Minibinder design against a Hymenobacteraceae STAS/SEC14 domain-containing protein

The target is a STAS/SEC14 domain-containing protein from Hymenobacteraceae, and the sequence used may represent one domain of it.

Target sequence: MLAQEQSTVLQFGQASLRLVYDAKNGWIYGDWIGVHSLNSIQKGMNTLLEWIQQTGASKYLSDNTNIVGGWNTANEWLADVWTPLAVDAGMRYVAHVLAPGIFGQMSMEALEPQINNMVTLQLFDSIEDAQHWLSEQ

Starting minibinder, 90 residues: SVEKLKEKILDLLKKLEEEYEKEPDGKEQKKEAKKYKKMVKKALKAGDYIKVGELLQKFFDEYEPDMTPEPDLIVYEAVKALDEIAALLQ

Predicted starting complex, target first:
Amino acid sequence: MLAQEQSTVLQFGQASLRLVYDAKNGWIYGDWIGVHSLNSIQKGMNTLLEWIQQTGASKYLSDNTNIVGGWNTANEWLADVWTPLAVDAGMRYVAHVLAPGIFGQMSMEALEPQINNMVTLQLFDSIEDAQHWLSEQ
Amino acid sequence: SVEKLKEKILDLLKKLEEEYEKEPDGKEQKKEAKKYKKMVKKALKAGDYIKVGELLQKFFDEYEPDMTPEPDLIVYEAVKALDEIAALLQ
Repeated sequence: MLAQEQSTVLQFGQASLRLVYDAKNGWIYGDWIGVHSLNSIQKGMNTLLEWIQQTGASKYLSDNTNIVGGWNTANEWLADVWTPLAVDAGMRYVAHVLAPGIFGQMSMEALEPQINNMVTLQLFDSIEDAQHWLSEQ
Repeated sequence: SVEKLKEKILDLLKKLEEEYEKEPDGKEQKKEAKKYKKMVKKALKAGDYIKVGELLQKFFDEYEPDMTPEPDLIVYEAVKALDEIAALLQ
């Protein structure tokens, strides 16, 4: 059976988000690049939400390998607004590949306890481990 | 070195002021960049890199340039230099 991949790139100056619907594996992949602001995170995450709604995907692979700096100022919105909407749209499983820098890691560590009662979330140091885990869900 | 990266961050924030001065509507951004540079300088002197990160995040969230790529790239380089400081201190 042939699988069709879809992708787009959202550009926010030096920052970007590449979204890929991985039809073979049945998940959405997000590649977060550069220094993100509250505004760019909200725009990127709202496009992701549209993709969850359109595809019915329950699995999201969040890749922060290329992110720079932290994003802790977005955590309240991510936890209180975005995640409930994504769960209502059918999201169940999130594999998150951690940023290489401490500020990105601290942002995710602060977010995790706020959302782990709504989704099944696992943190990884490598995309390969994240993909393997997500494929089993 | 950590000291060179601290100097780089402050030099970048000075350049940010200069870039906003070039913009016809950049006076508010220049004023705030100058204010944040002073706060960042104090935090760097204290070795409070968490505070530096918070200050840069708040500035970028509030004053993200929509139309001019130069201030955006300067903020990117400042945040990147902060990440490098943290990596050297691990």

The target site spans Phe12 to Ala15, Gly34 to Ser40, Val68 to Thr73 and Gly101 to Met106, and the binder faces it with helices 3 and 4. All structures and binding effects described here are inferred by computation, not observed. Substitutions are always in the binder and are made on the incumbent, the best design so far.

Round 1. E64N+K80F+L82K alters Glu64, which hydrogen-bonds to target Ser37, Lys80, which grazes target Val68, and Leu82, which rests against target Phe103. Predicted affinity is much lower. No reliable complex emerges, though a charge beside the Phe103 ring is one plausible cost.

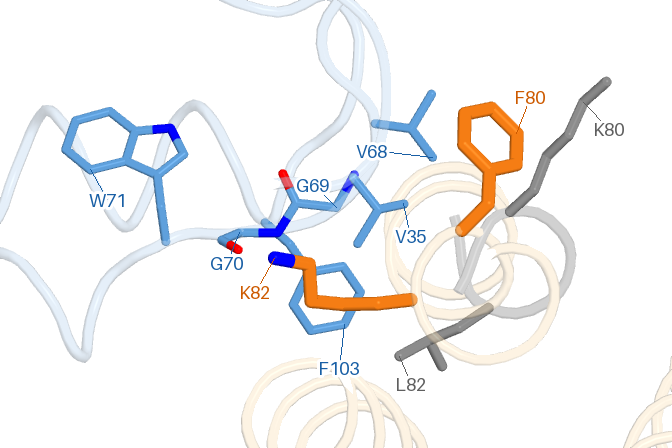
K80F and L82K overlaid on the earlier pose near target Val68 and Phe103, with old side chains gray, new ones orange and target residues blue. Each close-up shows one of several predicted models, with close polar atoms joined by dashes; the text follows the consensus of the predictions, so the two can differ.

Round 2. F60S+D72T replaces Phe60, which lies across target Val35, His36 and Ser37, and Asp72, which hydrogen-bonds to the target Gln14 backbone. The pair is expected to reduce affinity sharply. The binder's placement becomes uncertain, perhaps because serine cannot cover the surface that a ring does.

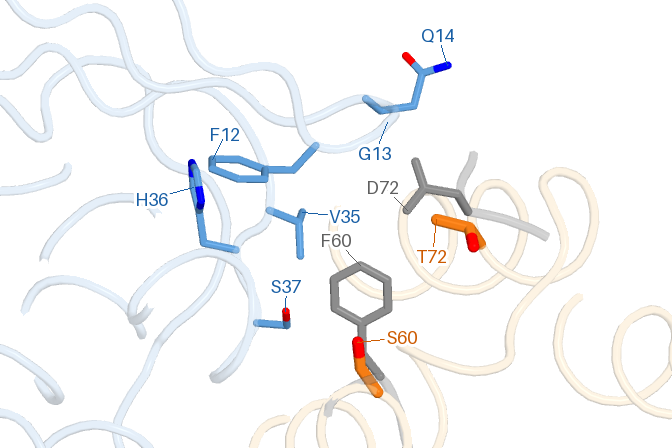
F60S and D72T beside target Gln14, Val35, His36 and Ser37.

Round 3. In D61E+L73F+Y76F, the outgoing Asp61 hydrogen-bonds to target Thr73 and the Leu38 backbone, Leu73 brushes target Gln14, and Tyr76 contacts target Gln14, Val35 and Val68. The set is predicted to be strongly deleterious. Without a dependable pose, the cause cannot be located.

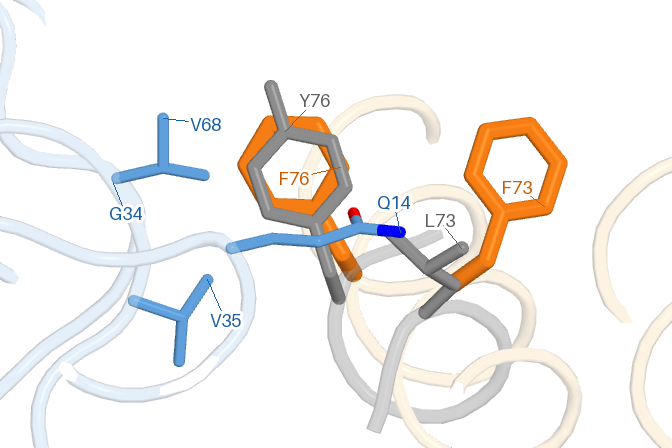
Y76F and L73F near target Gln14, Val35 and Val68.

Round 4. D61L+V79N+D83N changes Asp61 along with Val79, which sits against target Val35 and Val68, and Asp83, which hydrogen-bonds to the target Gly69 backbone. Predicted affinity is lower. The binder docks differently: Leu61 meets target Ile102, Asn79 meets Phe103, and Asn83 bonds to the His36 and Gly70 backbones. The replaced residues probably help hold the original orientation.

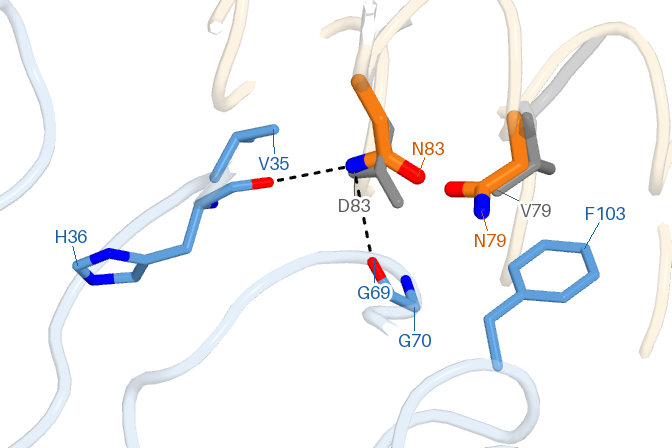
D83N and V79N near target His36, Gly70 and Phe103, with the old binder overlaid on the new pose.

Round 5. Y49F+F60M+D61L involves Tyr49, in marginal contact with target Phe103, and the neighbors Phe60 and Asp61, which together span target Val35 to Leu38. It is expected to reduce affinity greatly. No clear binding mode remains, plausibly because a ring and a hydrogen-bonding carboxylate leave the same patch at once.

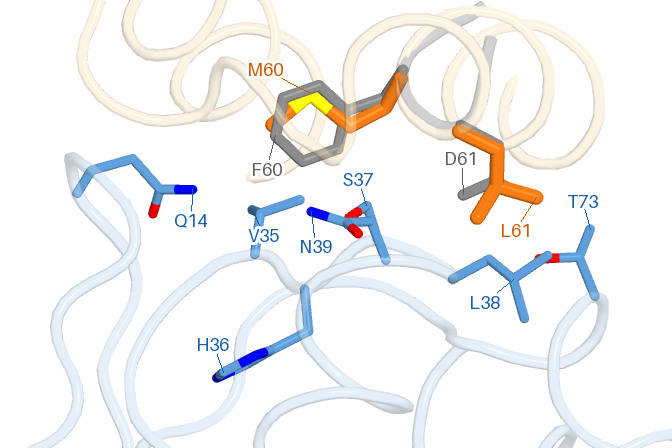
F60M and D61L overlaid on the earlier pose near target Val35 to Asn39 and Thr73.

Round 6. L73R+K80P+L82Y acts on helix 4, at the light contacts with target Gln14 and Val68 and the firmer one with Phe103. The prediction is a large loss of affinity. The complex cannot be placed reliably; proline, which lacks a backbone NH, may disrupt the helix.

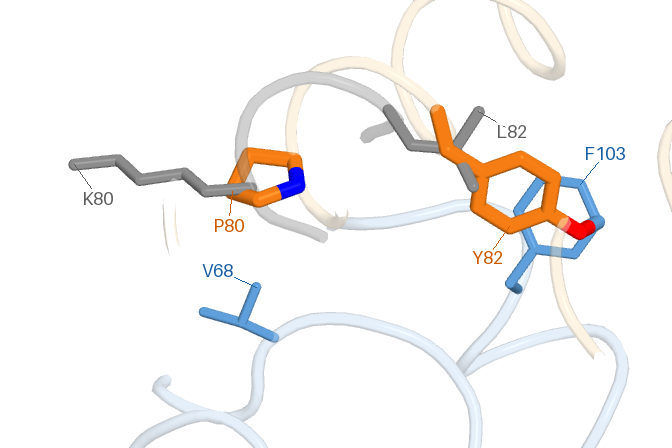
L82Y and K80P beside target Val68 and Phe103.

Round 7. I50T+E64D+D72E replaces Ile50, which leans on target Met106, plus the acids bonded to target Ser37 and Gln14. Predicted affinity is far lower. Thr50 only skims Phe103 and Met106, and Asp64 has no lasting partner, while Glu72 keeps the Gln14 bond and adds Gly13. Binder Ala86 gains target Ile102, but Tyr76 loses Gln14. Shortening residues 50 and 64 is the likelier cost.

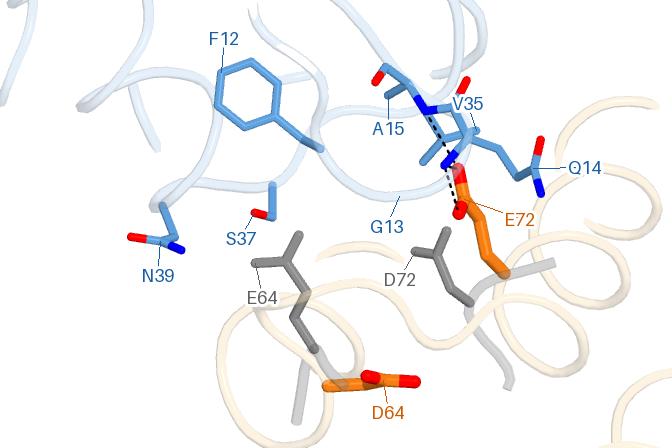
D72E and E64D near target Gly13, Gln14, Ser37 and Asn39.

Round 8. Y76F+D83E removes the hydroxyl from the ring facing target Gln14, Val35 and Val68, and lengthens the acid bonded to the target Gly69 backbone. This is expected to enhance affinity, and the variant becomes the incumbent. Phe76 keeps the same partners. Glu83 bonds to the backbones of both Gly69 and Ile102 and lies against Gly69, Gly101 and Phe103. The extra methylene seems to let it bridge two target segments, although its effect is not isolated.

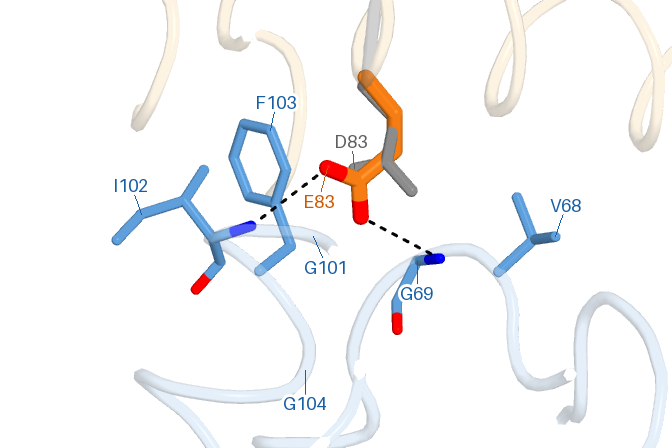
D83E among target Gly69, Gly101, Ile102 and Phe103.

Round 9. E64Y+V79K exchanges the acid bonded to target Ser37 and the valine set against target Val35 and Val68. The combination is predicted to be highly deleterious. Tyr64 finds no stable contact and Lys79 retains only Val35, while binder Leu73 gains target Gln14 and Phe76 loses it. A long, charged side chain probably suits the two target valines poorly.

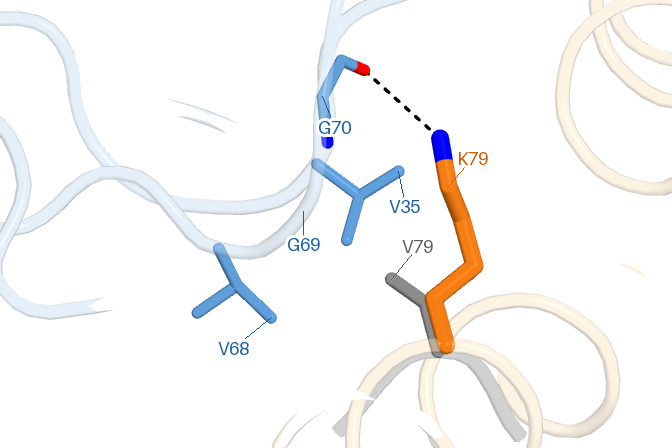
V79K beside target Val35 and Val68.

Round 10. Y49R+F76W changes Tyr49, at the fringe of target Phe103, and Phe76, against target Gln14, Val35 and Val68. Predicted affinity is much lower. Arg49 stays peripheral, Trp76 adds Gly34, and binder Asp61 and Leu73 settle against target Thr73 and Gln14. However, Glu83 no longer lies against Gly69, so the larger ring may nudge helix 4.

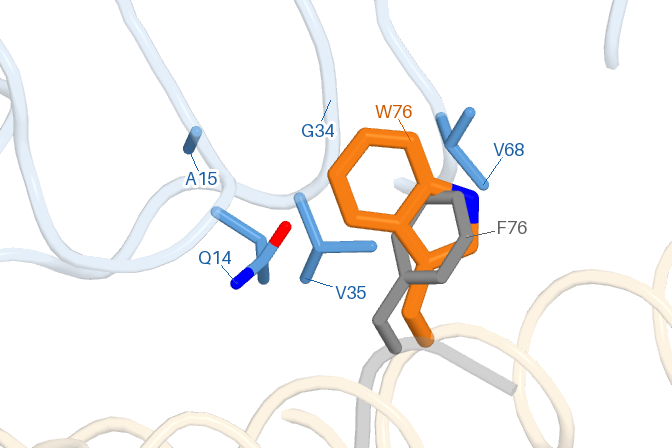
F76W near target Gln14, Gly34, Val35 and Val68.

Round 11. V79T+K80R+E83L covers the two residues beside target Val68 and the glutamate bridging target Gly69 and Ile102. A steep fall in affinity is expected. The model gives no trustworthy pose, and leucine's inability to accept Glu83's hydrogen bonds is a likely factor.

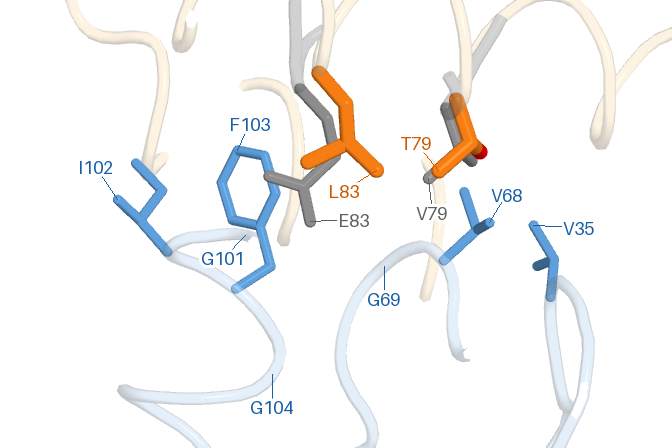
E83L and V79T near target Val35, Val68, Gly69 and Ile102.

Round 12. M67N+D72Q+K80L replaces Met67, a loop residue with no regular target partner, Asp72, bonded to target Gln14, and Lys80, at the edge of target Val68. The result is predicted to be neutral, so the incumbent stays. Asn67 grazes Gly13, Gln72 keeps the Gln14 backbone bond and adds Gly13, and Leu80 rests on Val68. Binder Glu83 gains a bond to the Phe103 backbone. That bond to Gln14 apparently needs no charge at position 72.

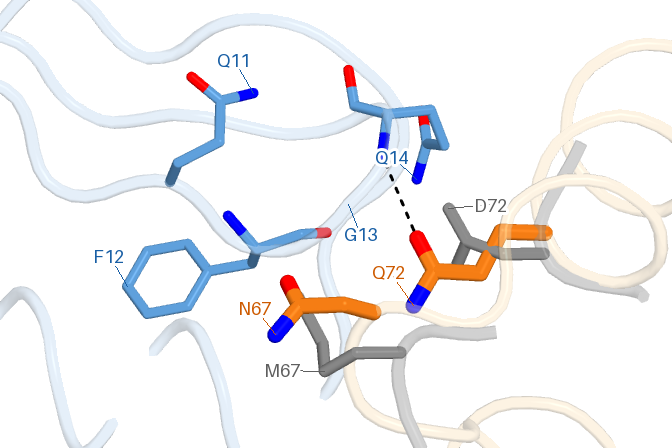
D72Q and M67N beside target Gln11 to Gln14.

Round 13. F60L+E64L+E83V puts aliphatic residues in place of the ring over target Val35 to Ser37 and the acids bonded to target Ser37, Gly69 and Ile102. It is expected to reduce affinity substantially. Leu60 reaches only Ser37, Leu64 disengages, and Val83 touches Val68 and Phe103 without hydrogen bonds. Binder Phe76 and Val79 also lose Val68. The added hydrophobicity seems a poor exchange for these contacts.

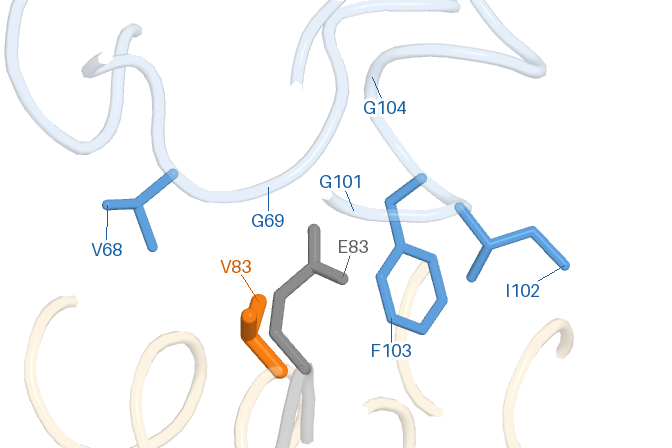
E83V near target Val68, Gly69, Ile102 and Phe103.

Round 14. G53Y+E83W changes Gly53, which just approaches target Phe103, and Glu83, which lies against that same residue. Predicted affinity is far lower. No convincing complex forms, possibly because two bulky rings crowd Phe103 while the glutamate's bonds disappear.

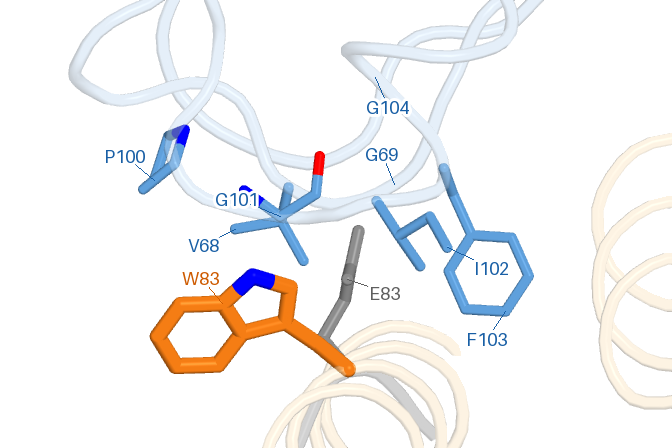
E83W near target Gly69 and Pro100 to Gly104.

Round 15. D61R+F76I+E83D alters the acid bonded to target Leu38 and Thr73, the ring on target Gln14, Val35 and Val68, and the bridging glutamate. The set is predicted to be severely deleterious. The pose shifts: Arg61 has no consistent contact, Ile76 keeps only Val35, and Asp83 merely brushes its neighbors. Binder Phe60 and Glu64 leave target Ser37. New contacts, including binder Glu62 with target Asn39, apparently cannot replace so many anchors.

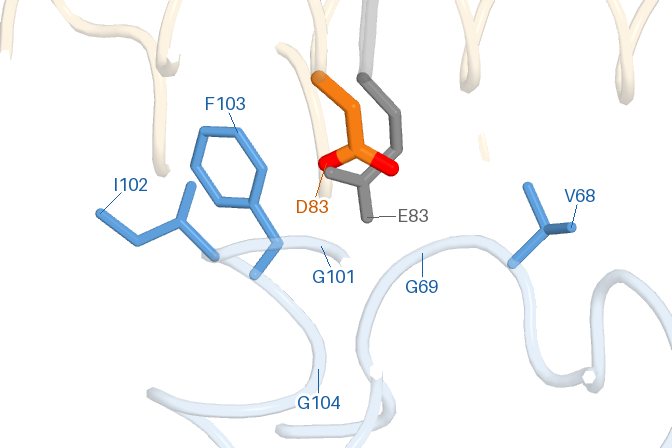
E83D near target Gly69, Gly101, Ile102 and Phe103.

Round 16. Q57M+F60Y+F76Q replaces Gln57, which bonds to the target Gly70 backbone and contacts Trp71 and Thr73, together with Phe60 and Phe76, both against target Val35. It is expected to enhance affinity greatly and becomes the incumbent. Met57 lies against Val35, and Tyr60 preserves the contacts with Val35, His36 and Ser37. Gln76 gives up Val68 but keeps Gln14 and Val35 and bonds to the Val35 backbone. Binder Glu64 and Pro65 now engage target Asn39, and Leu73 meets Gln14. Satisfying both the side chain and backbone of Val35 may explain the gain, but no single substitution can be credited.

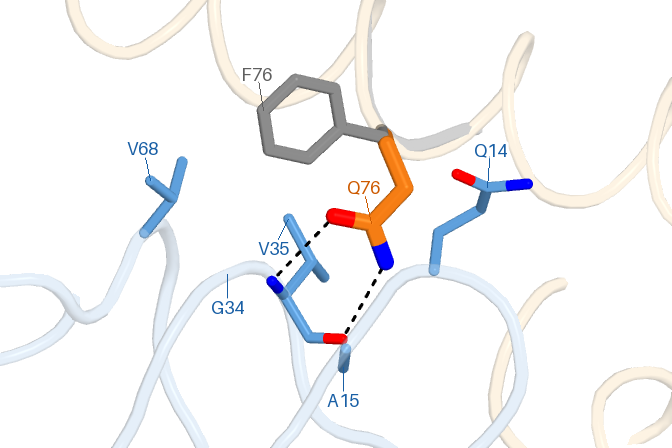
F76Q beside target Gln14, Gly34, Val35 and Val68.

Round 17. Y49F+D72N+Q90D changes Asp72, bonded to target Gln14, and two residues that only skirt target Phe103 and Ile102. Predicted affinity is much lower. Phe49 remains marginal, Asp90 loses touch, and Asn72 bonds to the Val35 backbone instead of Gln14. Despite a few new contacts, binder Tyr60 loses target His36, Glu64 its Asn39 bond, and Gln76 its Gln14 contact. The switch at position 72 may unsettle the surrounding interface.

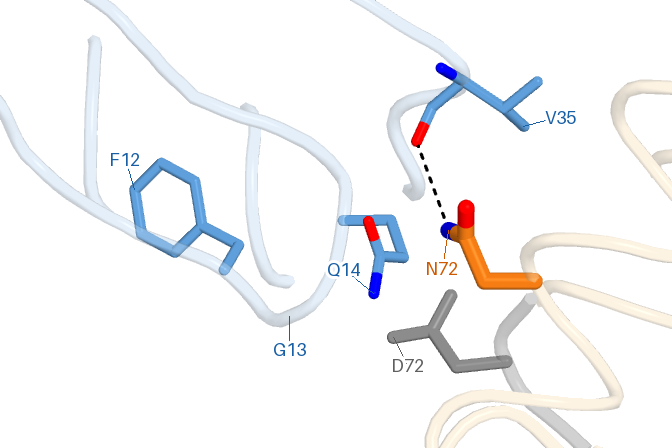
D72N near target Gly13, Gln14 and Val35.

The best design is that of round 16, which carries Q57M+F60Y+Y76Q+D83E relative to the start. Its modelled interface is confident and its predicted affinity is far higher.

Final sequence: SVEKLKEKILDLLKKLEEEYEKEPDGKEQKKEAKKYKKMVKKALKAGDYIKVGELLMKFYDEYEPDMTPEPDLIVQEAVKALEEIAALLQ

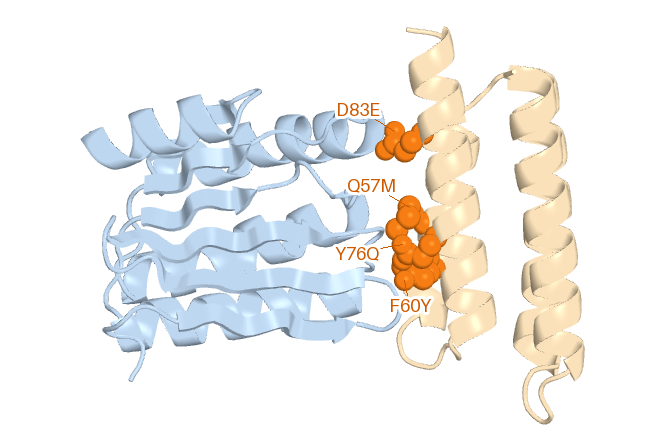
The final complex, with the target pale blue, the binder pale orange and side chains that differ from the start as orange spheres.

The predictions favor a binder that surrounds target Val35 and hydrogen-bonds to exposed backbone nearby. Around Val35, they favor methionine at binder position 57, an aromatic ring at 60, glutamine at 76 and a compact hydrophobe at 79. Glutamate at 83 has the reach to join target Gly69 and Ile102. Asp61 and Glu64 hold target Leu38, Thr73, Ser37 and Asn39, while position 72 should keep its Gln14 backbone bond, as aspartate or glutamine does. Binder Ile50 and Leu82 cover target Phe103 and Met106.

The predictions disfavor losing the ring at 60, replacing the acids at 61 and 64, tryptophan or isoleucine at 76, polar residues at 79, and short or hydrophobic residues at 83. Every round combines substitutions, so these preferences are inferred from groups of changes.